# Reading a nanobody interface on quercetin 2,3-dioxygenase

The target is a quercetin 2,3-dioxygenase, or possibly one domain of it, from an Acidobacteriaceae bacterium. The site spans strands, loops and the end of the chain, mixing nonpolar patches with charged side chains. The binder is a 118-residue nanobody.

Target sequence: MTIHADSSDTAGQFAMLELEGSTGGEPPLHVHRNEDEFFLVLEGRLKVLRGTEELMLEAGDSAFLPRNIAHTFKIVSKRARFLNCITPAGFEQFFRDLGQAAGPDGVLREPGKPFSTEEMIRLAGLYACTLMP

Starting nanobody: QVQLVETGGGLVQAGGSLRLSCATSGFTLSESLTGWYRQAPGKERELVASIFGPDYINYADSVKGRFTISRDNAKNTISLEMNSLKPDDTAVYYCNIRDAYDIDNQNWGQGTQVTVSS

Here is the predicted structure of the unmutated complex.
Amino acid sequence: MTIHADSSDTAGQFAMLELEGSTGGEPPLHVHRNEDEFFLVLEGRLKVLRGTEELMLEAGDSAFLPRNIAHTFKIVSKRARFLNCITPAGFEQFFRDLGQAAGPDGVLREPGKPFSTEEMIRLAGLYACTLMP
Amino acid sequence: QVQLVETGGGLVQAGGSLRLSCATSGFTLSESLTGWYRQAPGKERELVASIFGPDYINYADSVKGRFTISRDNAKNTISLEMNSLKPDDTAVYYCNIRDAYDIDNQNWGQGTQVTVSS
């Protein structure tokens, strides 16, 4: 994952992320209380669930994911790469916290353990993002 | 192994009430997006109400204030209380459950008929 712009770059107005991966690492269905998201697919194919609506996005396609509407995505090609514009900025720090916890980092990582599902839910809750209980 | 069984449909006069129930097995209800859909003759299936997590509940505009969805995780049931029923509510009502961790893993019940006479 690449953070192209964060809160300090944009005076808190938006963050721009680039995500790349294969199927199987996607987040569960979740709700952001404070942020809207905008996806723009660069490579591959995504299935987006927005509320109960399914959208198939290919390279060049985009989708707006409003706050307070449950959503997730699934990578349906072998690999995919996409931009995620998050407004307002701030939620990008959730991904930084996860990255720090994946290594031998201090404060965010329990002793040598990857994040459990419950820890992921609790961390997301700090950023007003509701995952499944 | 996954089963959804709707009950509680029937014939009711306009202004009446019904309570639909969906008994589920083979799903973890607390980890799912669950809801009720309906399909009238000659129309597409439409969302009536959905529930996800502790406080995400969504209703179609046509039923707001009249219908209430609820979920009982201990009993593995999803319920729809329907009040102030109108002839336009006549449809087959379906229960749906979708895994929040695998959105391709969703299942439908067989449906229960609700008929509202004028």

Residues are numbered sequentially along each chain, not by an antibody scheme. All structures and binding changes here are computed, not measured in the lab. Each candidate mutates the binder and is compared with the current lead, initially the starting design.

## CDR3 and the target's charged strands

The first mutation is Asp104→Ala, at a CDR3 residue that forms salt bridges with the target's Lys47 and Lys74. It is expected to hurt greatly, and the binder can no longer be placed reliably. Alanine offers those lysines no opposite charge, the likely cause.

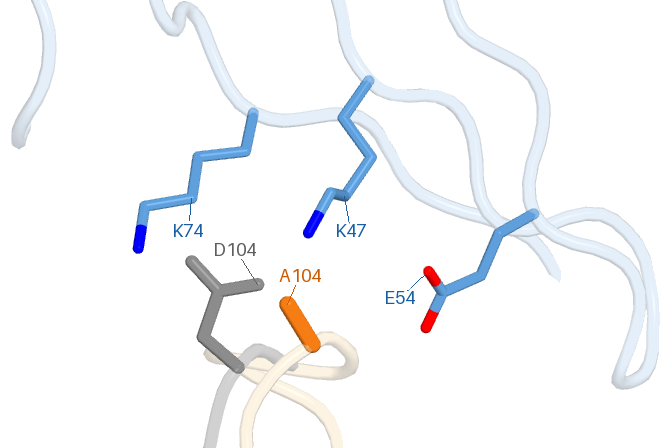
Asp104→Ala overlaid on the earlier pose near target Lys47, Glu54 and Lys74, with the old side chain gray, the new one orange and target residues blue. Here and below, any dashes link polar atoms that lie close in one sampled model; the text counts only contacts that most of the models share.

Arg98→Leu changes a residue that lies against target Leu49 and pairs with target Glu54. A large loss is predicted, with the pose left uncertain. Leucine could supply nonpolar contact, but presumably cannot make up for the salt bridge.

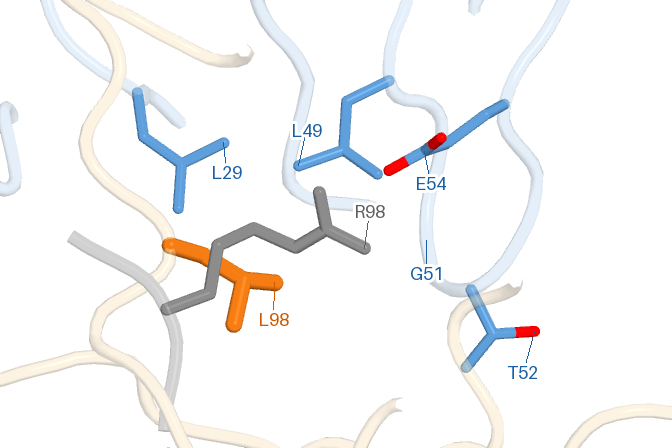
Arg98→Leu beside target Leu49, Thr52 and Glu54.

## The central patch and the surrounding loops

The next candidate combines Leu33→Tyr in CDR1 with Phe52→Ile in CDR2. Both original residues touch target Leu29, and Phe52 also covers His30, Val31, Ala70 and Met132. The pair is expected to hurt badly, and no dependable pose emerges. Crowding by tyrosine or loss of the broad phenylalanine ring could be responsible.

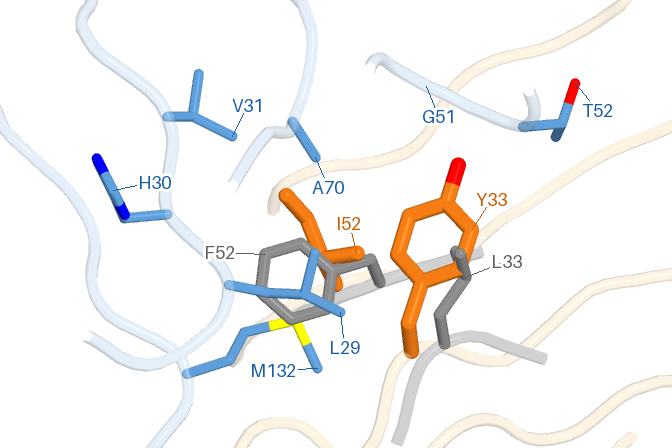
Leu33→Tyr and Phe52→Ile around target Leu29, His30, Val31 and Ala70.

Ile103→Thr comes with Asp104→Glu. Ile103 rests on the target's Lys47, Leu49 and Thr72, next to the lysine-binding Asp104. Predicted binding falls sharply, and the placement is unreliable. Keeping the negative charge is not enough here, though the longer acid and the more polar threonine cannot be judged separately.

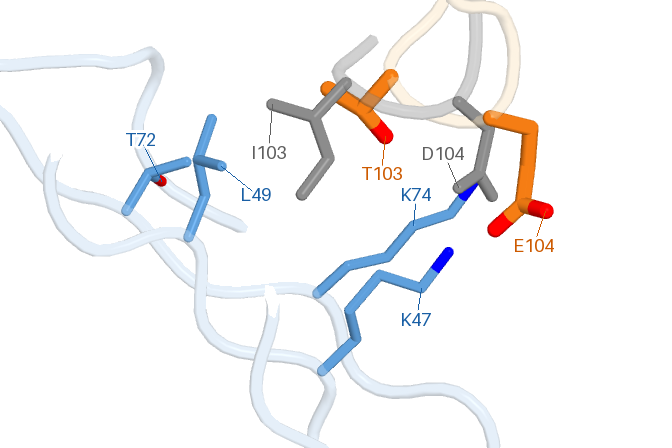
Ile103→Thr and Asp104→Glu overlaid on the earlier pose near target Lys47, Leu49, Thr72 and Lys74.

Glu31→Phe and Asp104→Tyr replace an acid that grazes target Met132 and the one that bridges the lysines. This too is expected to hurt greatly, leaving no trustworthy pose. Losing the charge at 104 could suffice, as alanine suggests, so we learn little about Phe31.

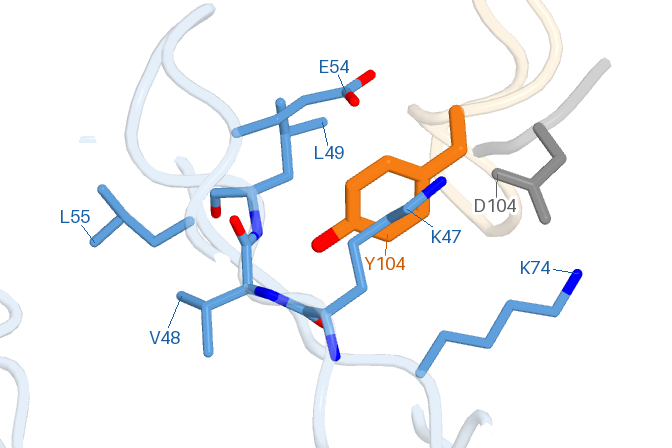
Asp104→Tyr overlaid on the earlier pose near target Lys47, Leu49, Glu54 and Lys74.

Asp102→Asn neutralizes another salt-bridge partner of target Lys74. The mutation is expected to hurt. The binder shifts, Asn102 finds no steady partner, and binder Tyr56 loses target Ile69 and Ala70. The missing charge may have helped to steady the starting pose.

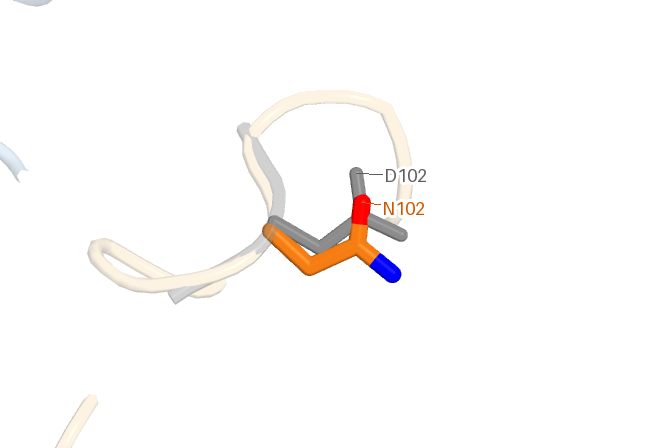
Asp102→Asn with the old binder overlaid on the new pose, and no target residue near enough to draw.

## The CDR2 edge and CDR1

Thr34→Ser and Tyr56→Phe are tested together. Thr34 has no steady target contact, while Tyr56 touches the target's Val31, Ile69 and Ala70 and hydrogen-bonds to the Ala70 backbone. The combination is expected to help greatly and becomes the current lead.

Phe56 keeps Val31 but trades its other partners for target Arg33, Thr130 and Pro133. Binder Phe52 exchanges Met132 for Pro133, and binder Ala100 also leaves Met132. Losing the hydroxyl may free the ring to settle elsewhere. Ser34 stays off the target but could reshape the binder, so neither mutation earns sole credit.

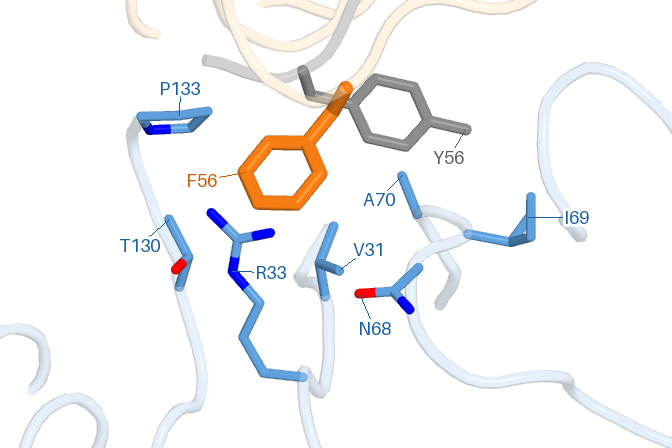
Tyr56→Phe among target Val31, Arg33, Ala70, Thr130 and Pro133.

With both carried forward, Leu33→Ile alters the branching of a side chain against target Leu29. It is expected to make little difference and is not kept. Ile33 adds target Gly51 and Thr52, while the binder's framework Leu47 lets go of Thr52, so the changes may cancel.

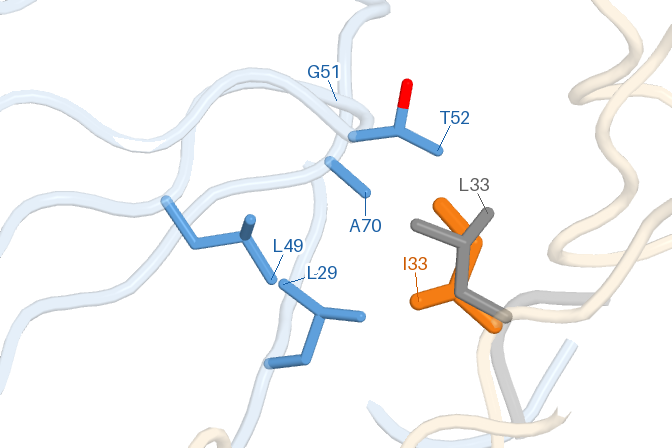
Leu33→Ile near target Leu29, Gly51 and Thr52.

## CDR3, CDR1 and the target's tail

Tyr101→Thr removes a ring that contacts target Pro28 and Met132. The prediction is that it hurts. Thr101 keeps only Met132, and binder Glu31 and Phe56 lose contacts with the tail. Threonine is probably too short to span this surface.

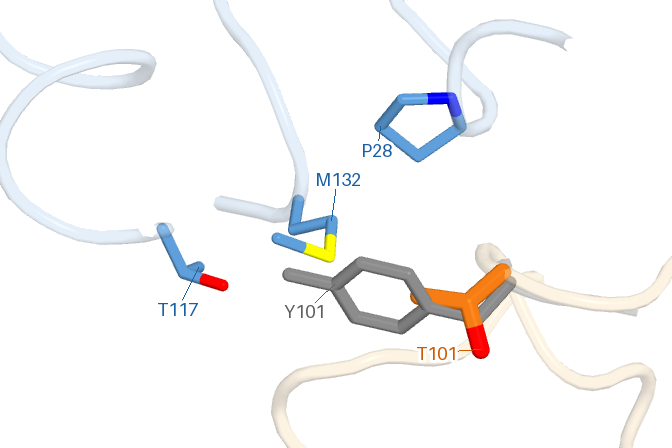
Tyr101→Thr near target Pro28, Thr117 and Met132.

Arg98→Lys preserves the positive charge facing target Glu54 and Leu49. A large drop in binding is predicted, with no reliable pose. Taken with the leucine result, this suggests a need for arginine's reach and its flat, hydrogen-bonding guanidinium group.

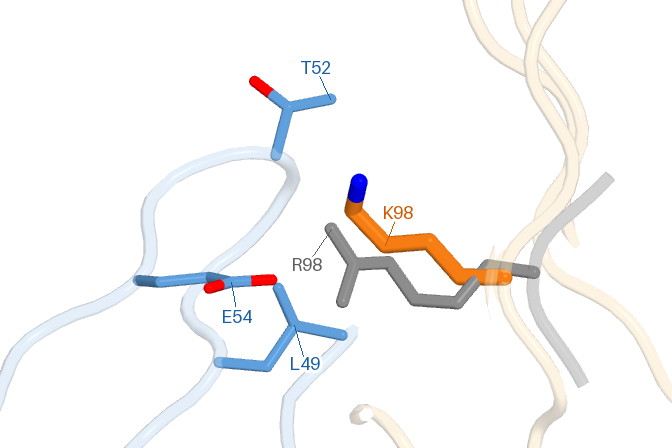
Arg98→Lys beside target Leu49, Thr52 and Glu54.

Tyr101→Phe retains the ring beside target Pro28 and Met132 but drops its hydroxyl. This is also expected to hurt. The ring keeps both partners, yet binder Phe56 exchanges Thr130 and Pro133 for Asn68, and binder Ile103 loses Lys47. The hydroxyl may help to position the loop, although the local contacts do not show how.

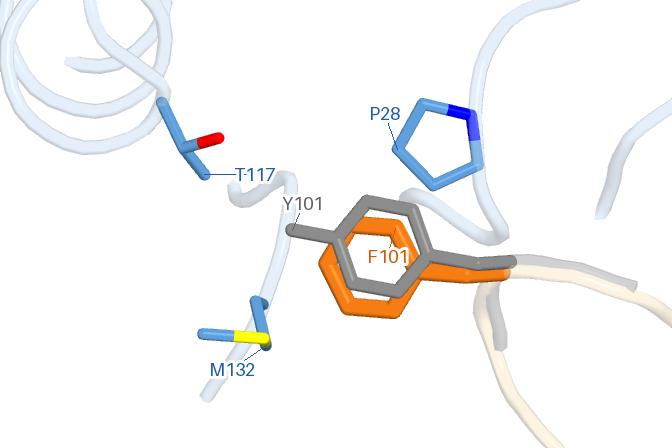
Tyr101→Phe near target Pro28, Thr117 and Met132.

Glu31→Arg reverses the charge of a residue now resting against target Met132. It is expected to help, and this candidate becomes the current lead. Arg31 lies against Pro133, which binder Phe52 and Phe56 vacate as they pick up Met132 and Asn68, respectively. Binder Tyr101 gains a hydrogen bond to the Met132 backbone.

Pro133 ends the modelled chain, so a positive residue may suit its terminal carboxylate better than an acid, though no salt bridge appears. Binder Asp102 loses its bridge to Lys74, suggesting that this pose can do without it.

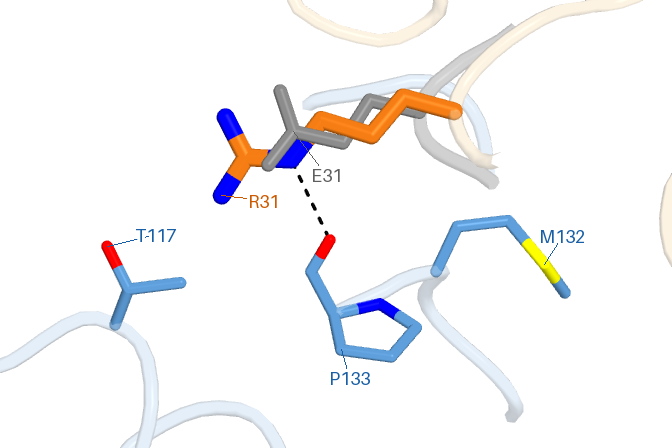
Glu31→Arg near target Thr117, Met132 and Pro133.

## CDR2 and the nonpolar contacts

On this lead, Ser50→Asp puts a charge where serine only brushes target Thr52. Weaker binding is predicted. The pose moves, Asp50 has no steady contact, and binder Leu33 loses Thr52. An unpaired charge may be costly so close to the nonpolar patch.

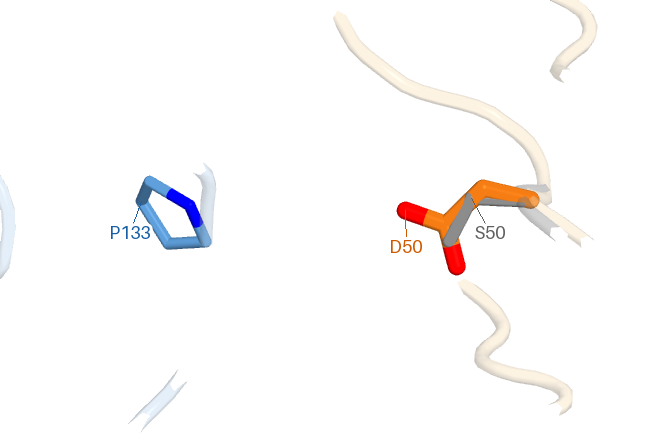
Ser50→Asp with the old binder overlaid on the new pose, and target Pro133 drawn.

Ile103→Val shortens a side chain lying on target Leu49 and Thr72. The change is expected to hurt, even though Val103 keeps both and adds target Leu29 and Lys74. The contacts do not explain the loss, a reminder that more neighbors need not mean a better fit.

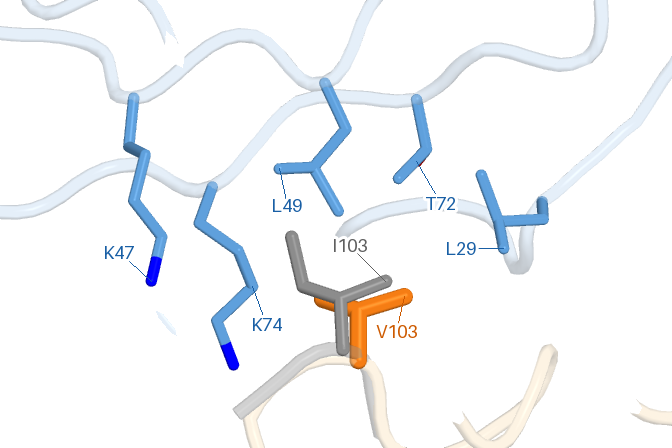
Ile103→Val among target Leu29, Leu49, Thr72 and Lys74.

Phe56→Leu is paired with Ile103→Leu. Phe56 now touches the target's Val31, Arg33, Asn68 and Thr130, and Ile103 its Leu49 and Thr72. Together the mutations are expected to hurt severely. Leu56 loses Arg33 and Thr130, while Leu103 keeps its partners and adds Leu29. The missing ring is a plausible cause, but the altered branching at 103 may contribute.

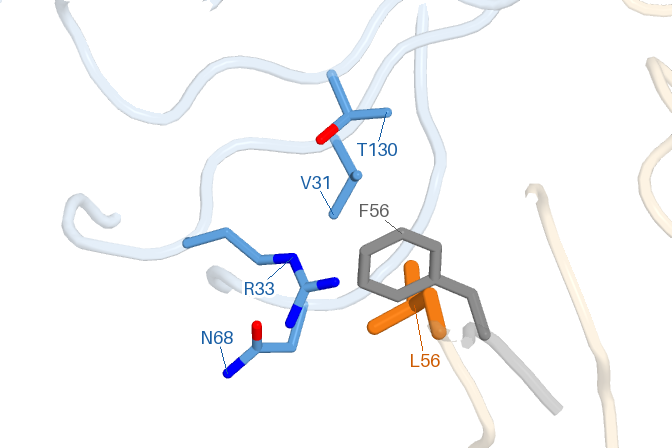
Phe56→Leu near target Val31, Arg33, Asn68 and Thr130.

Phe52→Val shrinks the residue covering target Leu29, Val31, Ala70 and Met132. It is predicted to hurt. Val52 reaches only Met132, and new tail contacts from binder Ala100 and Tyr101 do not compensate. The central patch seems to need a large side chain.

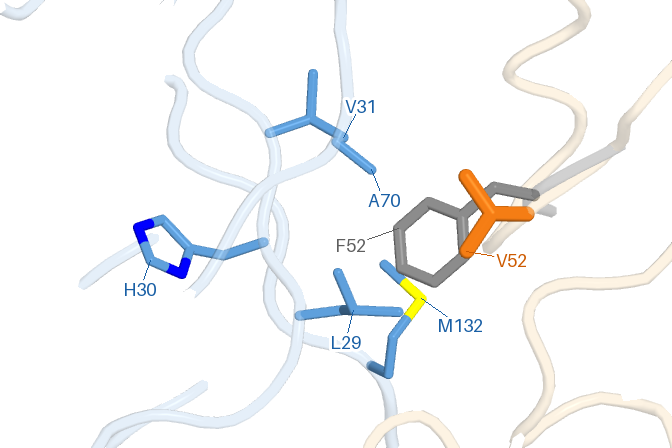
Phe52→Val near target Leu29, Val31, Ala70 and Met132.

Leu33→Val comes with Tyr101→Arg. Leu33 touches target Leu29 and Thr52, while Tyr101 meets Pro28, Thr117 and Met132 and bonds to the Met132 backbone. A large loss is expected, and the pose becomes uncertain. Losing tyrosine fits the earlier results at 101, but the smaller valine may share the blame.

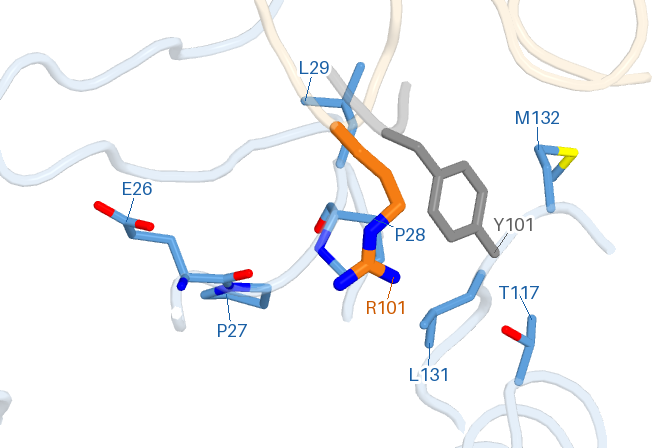
Tyr101→Arg overlaid on the earlier pose near target Pro28, Thr117 and Met132.

## The whole interface

The best design overall carries Glu31→Arg, Thr34→Ser and Tyr56→Phe. Its modelled interface is confident, and it is predicted to bind far better than the starting design.

Final nanobody: QVQLVETGGGLVQAGGSLRLSCATSGFTLSRSLSGWYRQAPGKERELVASIFGPDFINYADSVKGRFTISRDNAKNTISLEMNSLKPDDTAVYYCNIRDAYDIDNQNWGQGTQVTVSS

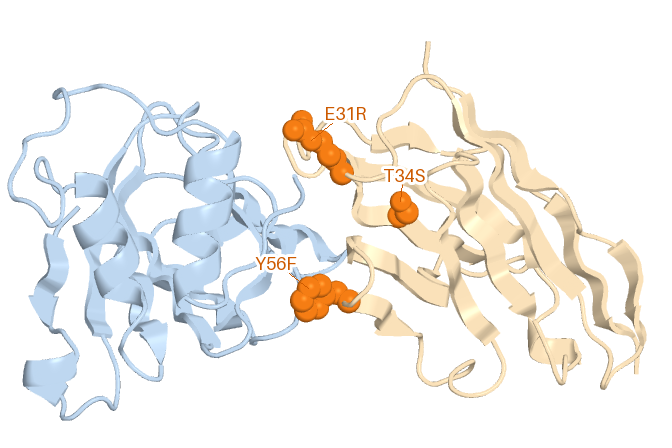
The final complex, with the target pale blue, the binder pale orange and the side chains changed from the start as orange spheres.

The predictions favor specific charged partners on the target's strands: binder Arg98 for Glu54, and binder Asp104 for Lys47 and Lys74. Nearby, they prefer isoleucine at 103 against target Leu49 and Thr72. Binder Asp55, opposite target Arg33, and Ala100, with its backbone hydrogen bond to target Leu29, persist but remain untested.

On the nonpolar surface, they favor the binder's Phe52 over target Leu29, Val31 and Ala70, with leucine or isoleucine at binder position 33. Phe56, accompanied by Ser34, suits the edge by target Val31 and Arg33. The target's tail is best served by binder Tyr101 at Met132 and Arg31 at Pro133.

The predictions argue against shrinking the binder's aromatic side chains, placing an acid at 50 or neutralizing Asp104, and against neutralizing Asp102, at least in the starting pose. Even conservative swaps deserve caution: lysine at 98, phenylalanine at 101 and valine at 103 are all expected to hurt.